Researcher: A phenylalanine sits in a glycine-containing loop of our target, an acylphosphatase from Synchytrium, with several lysines and arginines in the surrounding site. We start from a 70-residue minibinder.

The target sequence is: METASSSSSSSSSANASTKPLWTVSYQIHGKVQGVFFRKYTCHKGQTLGINGYVKNHDNGWVEGIAQGPKSQVEAFKKWISSEGSPKSRIDSFHWSNEGLIDKLEHQAFSIKD

The starting binder is: LYYYLYEIVGEEVIETGDPKALNKLDDVRDKIHDELEKYFGGEELEEYIEMLKEDYDKVYKKYLKKRKNQ

Here is the predicted structure of the unmutated complex.
Amino acid sequence: METASSSSSSSSSANASTKPLWTVSYQIHGKVQGVFFRKYTCHKGQTLGINGYVKNHDNGWVEGIAQGPKSQVEAFKKWISSEGSPKSRIDSFHWSNEGLIDKLEHQAFSIKD
Amino acid sequence: LYYYLYEIVGEEVIETGDPKALNKLDDVRDKIHDELEKYFGGEELEEYIEMLKEDYDKVYKKYLKKRKNQ
């Protein structure tokens, strides 16, 4: 297997520049404010090595963007849609603007207000 | 120190019904959580975190009432 089996399937010698980058916008609905959801989400994104942001929406949901290697963004999607913070209750979720991108559009994973 | 700031921001949330004040409250609560994690663990930490959640729920109810009356 290529040395990029954890990060790329197309080329082992140019992993960082040839790896497909993935983006997704998300909305998470439920008991997701007042339960430290942004704090746990920011930590998860940083641990997975993806970029983007998480913020509270004035109407009660949590939303943001996750960008990075597709496998890591998919792991993020699974976590944020099924687990979340310990005190949260996830009732529904939505993905949008999902697909390949040529470069990361965010410098880190951060909490946005 | 964060507890003092929490009370001030919580009063602002209730008095104004402003979503931005509510976000500030959440920011302060995140910092309190970080501080509690430095000193406590296990069941004791869980008790403090539950208290923060319960207090937020009370503030949130008052926030919604204020926001409806605007």

Modeller: The structures and the effect of each sequence change are inferred by computation, not measured. Every substitution is in the binder, and each variant is compared with the current lead, initially the starting design.

Researcher: Does P19K/D30T/E50D/L52M strengthen binding to the target?

Modeller: No, predicted binding gets weaker. The first two substitutions are in binder helix 2 and the others in helix 3. Neither the starting design nor this variant has a reliable placement on the target, so there are no contacts to explain the loss.

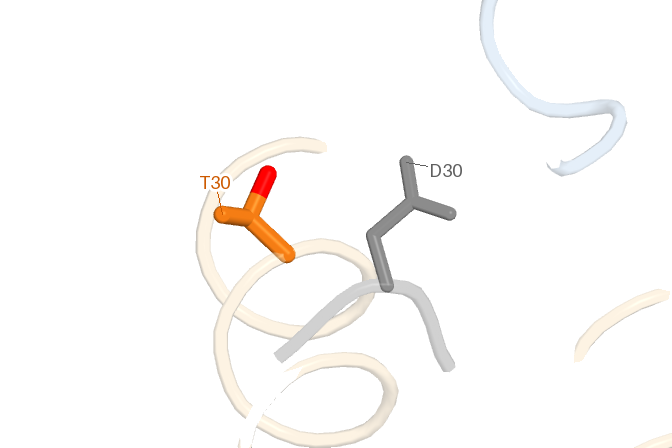
D30T, with the old binder overlaid on the new pose, the old side chain gray and the new one orange; target residues, blue in these close-ups, are too distant to appear. Throughout, dashed lines are the polar contacts of just the one model drawn; the text counts only contacts that most of the models share.

Researcher: Is P19R/R29Y/E46D/I49A expected to keep, gain or lose binding?

Modeller: It is likely to lose binding. Helix 2 gains an arginine at one position and trades one for an aromatic ring at another, while two side chains on helix 3 shorten. The docking stays uncertain, and no single substitution can be blamed.

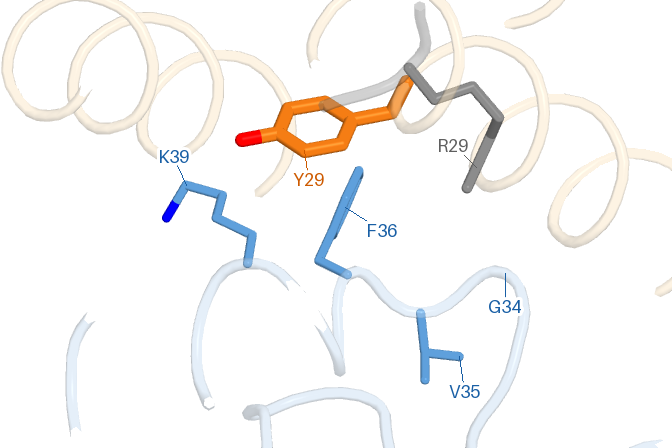
R29Y with target residues G34, V35, F36 and K39.

Researcher: Is D34L a favourable change?

Modeller: No, it is predicted to be unfavourable. Leucine replaces a negative charge on helix 2 with a hydrophobic group. An acid may suit this basic site better, though no dependable contacts show that here.

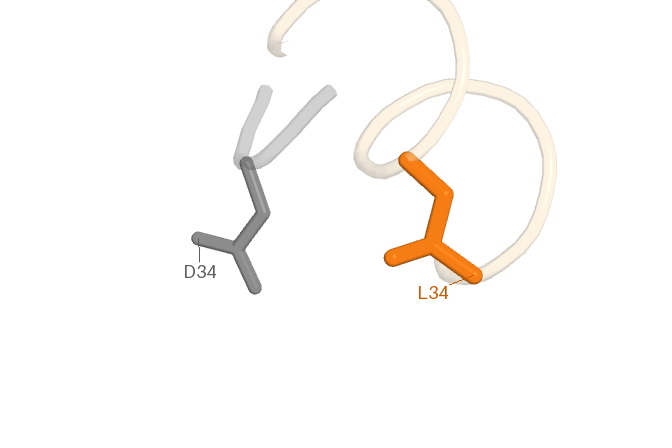
D34L, with the old binder overlaid on the new pose and no target residue near enough to draw.

Researcher: Would you keep E46L or drop it?

Modeller: Drop it; modelled binding suffers. This is a similar exchange of acid for leucine, now on helix 3. The extra hydrophobic surface does not settle the binder into a clear position.

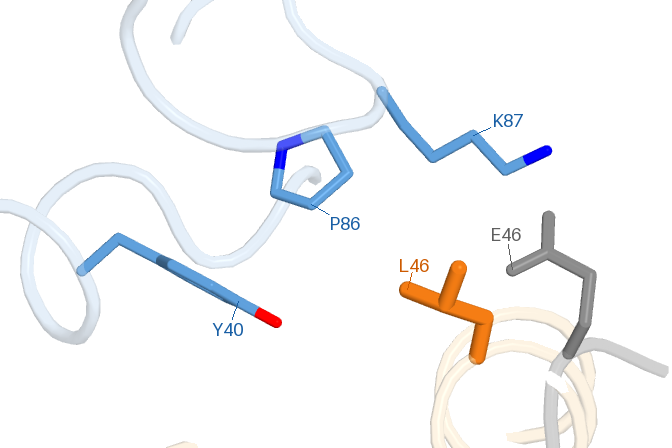
E46L with target residues Y40, P86 and K87.

Researcher: Does D26A/D30Y/D57E/Y63F improve binding?

Modeller: No, computed binding weakens. Helix 2 loses two acids, while helix 3 takes conservative changes, a longer acid and a ring without its hydroxyl. The lost charge could matter, but the placement is too doubtful to say.

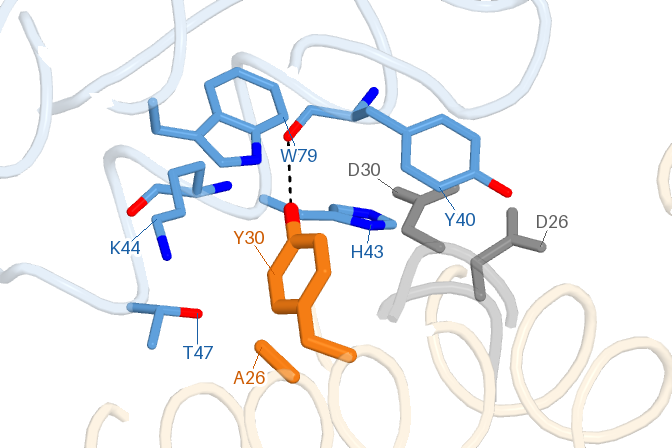
D30Y and D26A, with the old binder overlaid on the new pose, and target residues Y40, H43, K44, T47 and W79.

Researcher: Should we expect a gain or a loss from D27Y?

Modeller: A loss is predicted. A small charged side chain on helix 2 becomes a bulky aromatic one, and neither has a partner on the target that I can identify with confidence.

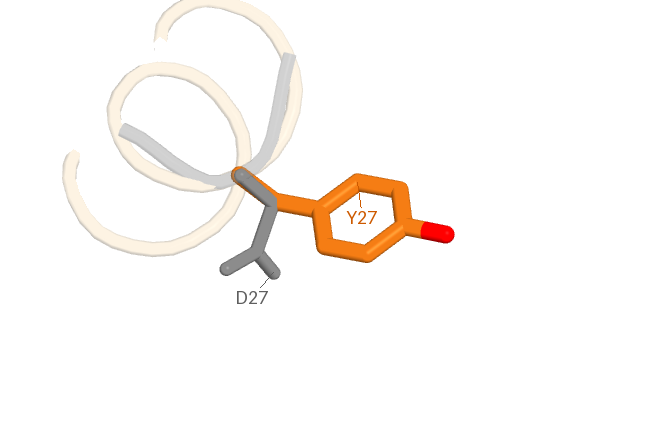
D27Y, with the old binder overlaid on the new pose and no target residue in range.

Researcher: Would you call D26N/D34F/Y63Q/R67M favourable?

Modeller: No, the prediction is unfavourable. It neutralizes two aspartates on helix 2 and removes a ring and a positive charge from helix 3. With the binding position unresolved, their effects cannot be separated.

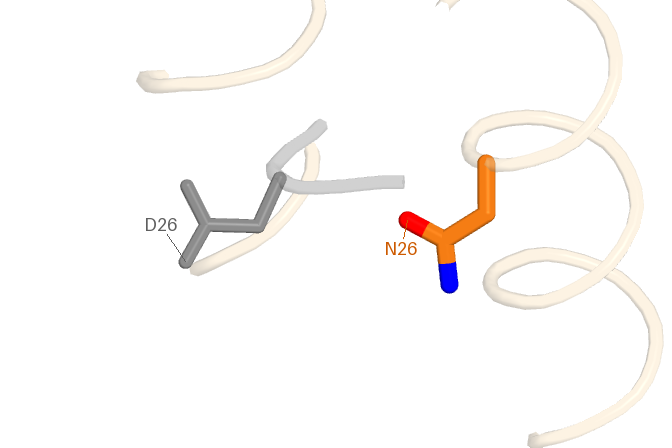
D26N, with the old binder overlaid on the new pose and no target residue close enough to show.

Researcher: Do we keep or drop P19E/R29I/D30A/Y56L?

Modeller: Drop it; expected binding falls. Helix 2 gains an acid at position 19 and loses neighbouring charges at 29 and 30, while helix 3 trades a ring for leucine. Again, no trustworthy interface emerges to explain the result.

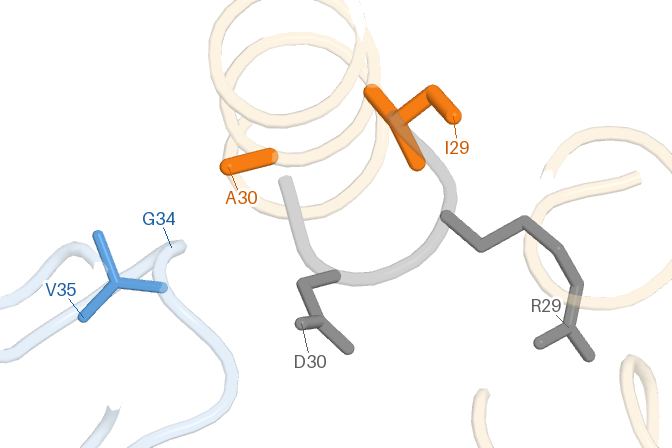
D30A and R29I, with the old binder overlaid on the new pose, and target residues G34 and V35.

Researcher: Does D30A/I49Y/E50N/L52I tighten binding?

Modeller: No, it is predicted to loosen it. Helices 2 and 3 each lose an acid, and two hydrophobic side chains on helix 3 change shape. How the binder meets the target remains unclear.

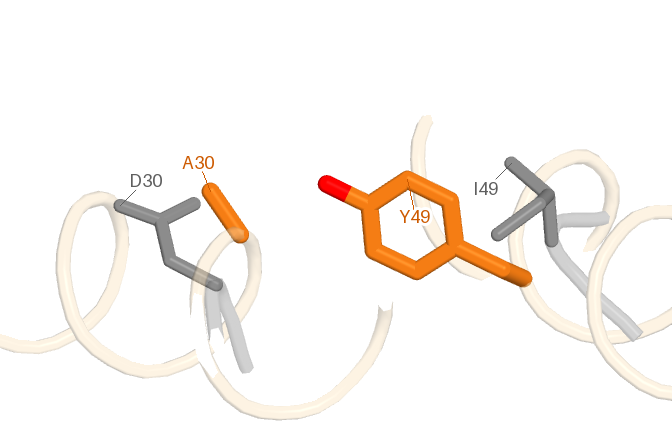
D30A and I49Y, with the old binder overlaid on the new pose and no target residue near enough to draw.

Researcher: Is R29M likely to keep, gain or lose binding?

Modeller: It is likely to lose binding. Methionine keeps a long, flexible side chain on helix 2 without the positive charge. The pose is still uncertain, so simply removing that charge appears insufficient.

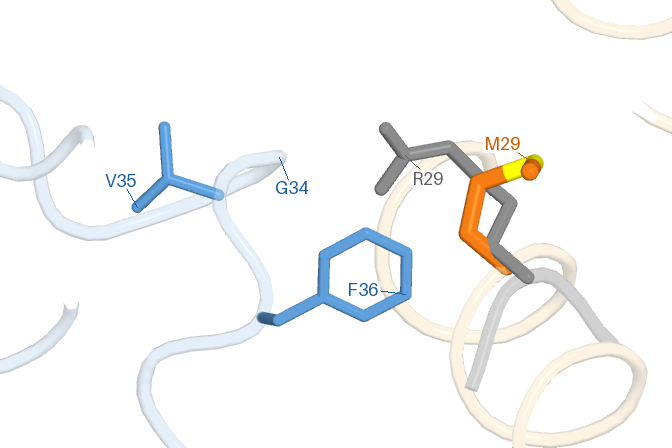
R29M with target residues G34, V35 and F36.

Researcher: Is D34Y/E37W/I49V/E50Y favourable for binding?

Modeller: No, it is modelled as unfavourable. Three acids across helices 2 and 3 become aromatic, and an isoleucine shrinks. Large rings can bury plenty of surface, but these produce no well-defined interface.

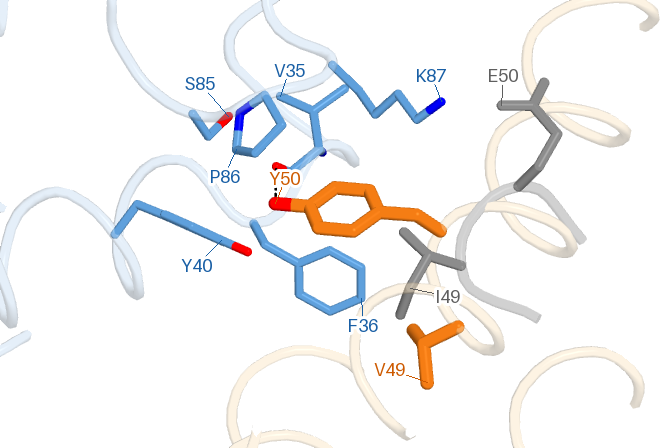
E50Y and I49V with target residues V35, F36, Y40, S85, P86 and K87.

Researcher: Would you keep D30P?

Modeller: Drop it; predicted binding suffers. Proline removes an acid and cannot donate the backbone hydrogen bond that the middle of helix 2 would normally use. Either could hurt, though I have no reliable contacts to judge by.

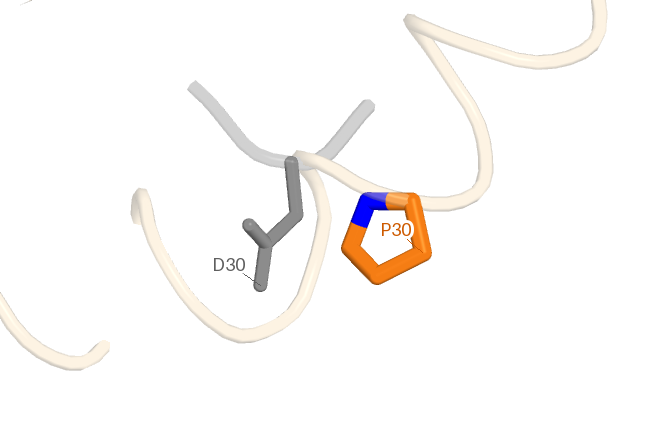
D30P, with the old binder overlaid on the new pose and no target residue in range.

Researcher: Does R29Q strengthen binding?

Modeller: Yes, it strengthens predicted binding and becomes the current lead. The binder now has a credible placement, with Q29 on helix 2 resting against the target's loop residues G34 and F36. Methionine also removed the charge yet fared worse, as did the variants containing tyrosine or isoleucine here. I infer that a neutral but polar side chain suits this spot, where glycine leaves the target's backbone accessible.

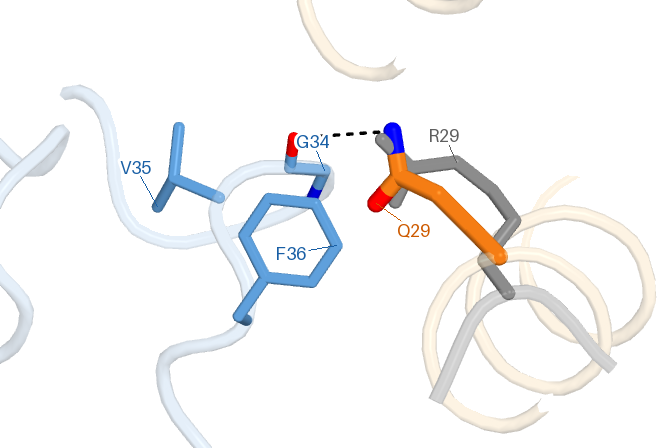
R29Q with target residues G34, V35 and F36.

Researcher: On that background, is K20E/D27K/D34R/E37F expected to keep, gain or lose binding?

Modeller: It is likely to lose a great deal. All four original residues, on helix 2, form salt bridges in the current lead: binder K20 with target D58, binder D27 with target R38, and binder D34 and E37 with target K39. The variant reverses three charges, erases the fourth and no longer docks convincingly. Broken charge pairing is the probable cause, though no one bridge is tested alone. Binder D27 also lies near the target's like-charged D113, but any relief there does not rescue the variant.

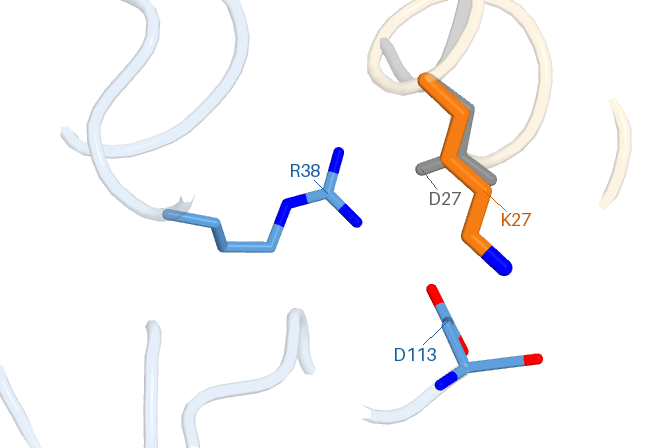
D27K, with the variant overlaid on the earlier design's pose, and target residues R38 and D113.

Researcher: Is N23V a favourable change?

Modeller: No, it is predicted to be strongly unfavourable. In the current lead, N23 on helix 2 hydrogen-bonds to N56 on a target strand. Valine's side chain cannot make that bond, and the placement becomes unreliable. This design may depend on the bond to hold its position.

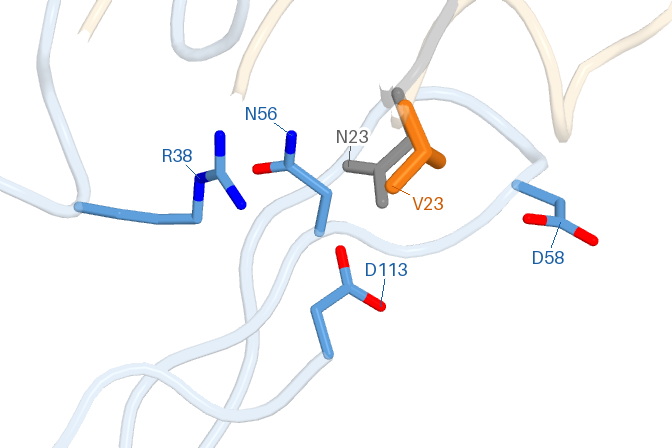
N23V, with the variant overlaid on the earlier design's pose, and target residues R38, N56, D58 and D113.

Researcher: Would you keep or drop P19D?

Modeller: Drop it; computed binding suffers badly. Binder P19, on helix 2, lies against the target's D58. Aspartate would put a negative charge beside another, and repulsion may be why the defined pose disappears. The earlier variants with lysine, arginine or glutamate here also fared worse, amid other changes, so proline's shape may count too.

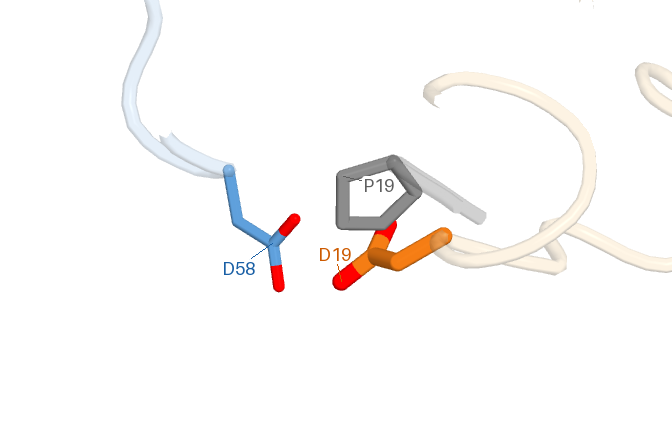
P19D, with the variant overlaid on the earlier design's pose, and target residue D58.

Researcher: Does N23V/H33A/K53Y/Y56F strengthen binding?

Modeller: Yes, predicted binding is far stronger, and this becomes the current lead. On helix 3, binder K53 touched target V35 and K87; tyrosine keeps both contacts and adds the target's F36. It plausibly covers the hydrophobic loop better while removing a positive charge beside K87. Binder F56 sits against target Q33 and G34, as the tyrosine did.

On helix 2, binder H33 touched target F36, K39 and Y40, whereas alanine touches only F36, perhaps leaving more room around that ring. Binder V23 gives up the hydrogen bond but nestles against target N56 and D58. Nearby, binder P19 shifts from target D58 to N59, and binder K20 gains packing and a backbone-to-backbone hydrogen bond with D58. The salt bridge from binder E37 to target K39 is lost.

Since N23V alone was very damaging in the predictions, its effect evidently depends on the accompanying substitutions. None of the four can take the credit individually.

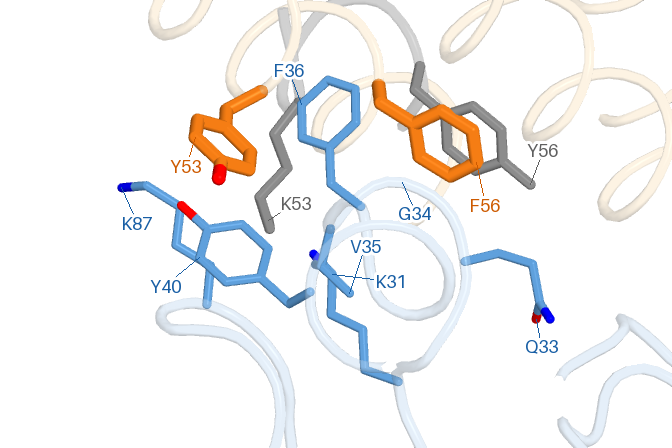
K53Y and Y56F with target residues K31, Q33, G34, V35, F36, Y40 and K87.

Researcher: Which design comes out best overall?

Modeller: That one, carrying N23V/R29Q/H33A/K53Y/Y56F. It has a confidently modelled interface and is predicted to bind far better than the start.

Its sequence is: LYYYLYEIVGEEVIETGDPKALVKLDDVQDKIADELEKYFGGEELEEYIEMLYEDFDKVYKKYLKKRKNQ

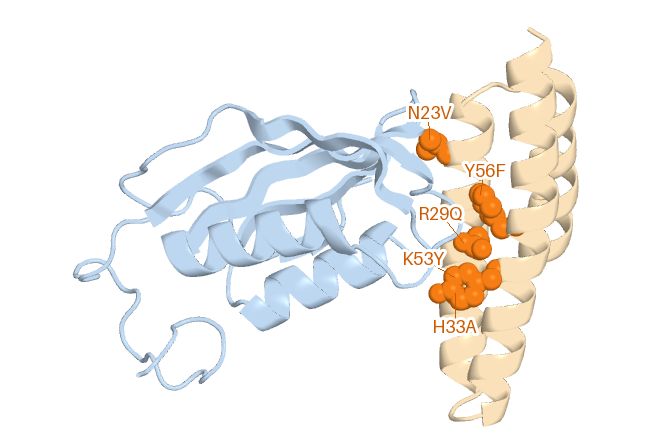
The whole final complex, with the target pale blue, the binder pale orange and side chains that differ from the start as orange spheres.

Researcher: What does this target want from a binder?

Modeller: The predictions favour a close fit around the target's loop from Q33 to F36. Binder Q29, A33, L52 and Y53 surround target F36, while binder L22 and F56 meet target Q33. Glutamine at binder position 29 has the clearest individual support, and in the final model it hydrogen-bonds to the backbone of target G34. A small side chain at binder position 33 and aromatic ones at 53 and 56 are favoured as a set, together with valine at 23.

Around that loop, the models favour complementary charges. Binder D26, D27 and D30 pair with target R38, and binder D26 also hydrogen-bonds to target N56 and the G34 backbone. Binder D34, E50 and D57 pair with target K39, K87 and K31 respectively, with binder Y60 also resting on that last lysine. At the target's acidic D58, the favoured arrangement is binder K20 with proline beside it at 19.

The predictions argue against reversing those charges, trading the interface acids for hydrophobic residues, or putting an acid at binder position 19 or a proline mid-helix. They also disfavour removing the hydrogen bond at binder position 23 without supporting changes elsewhere.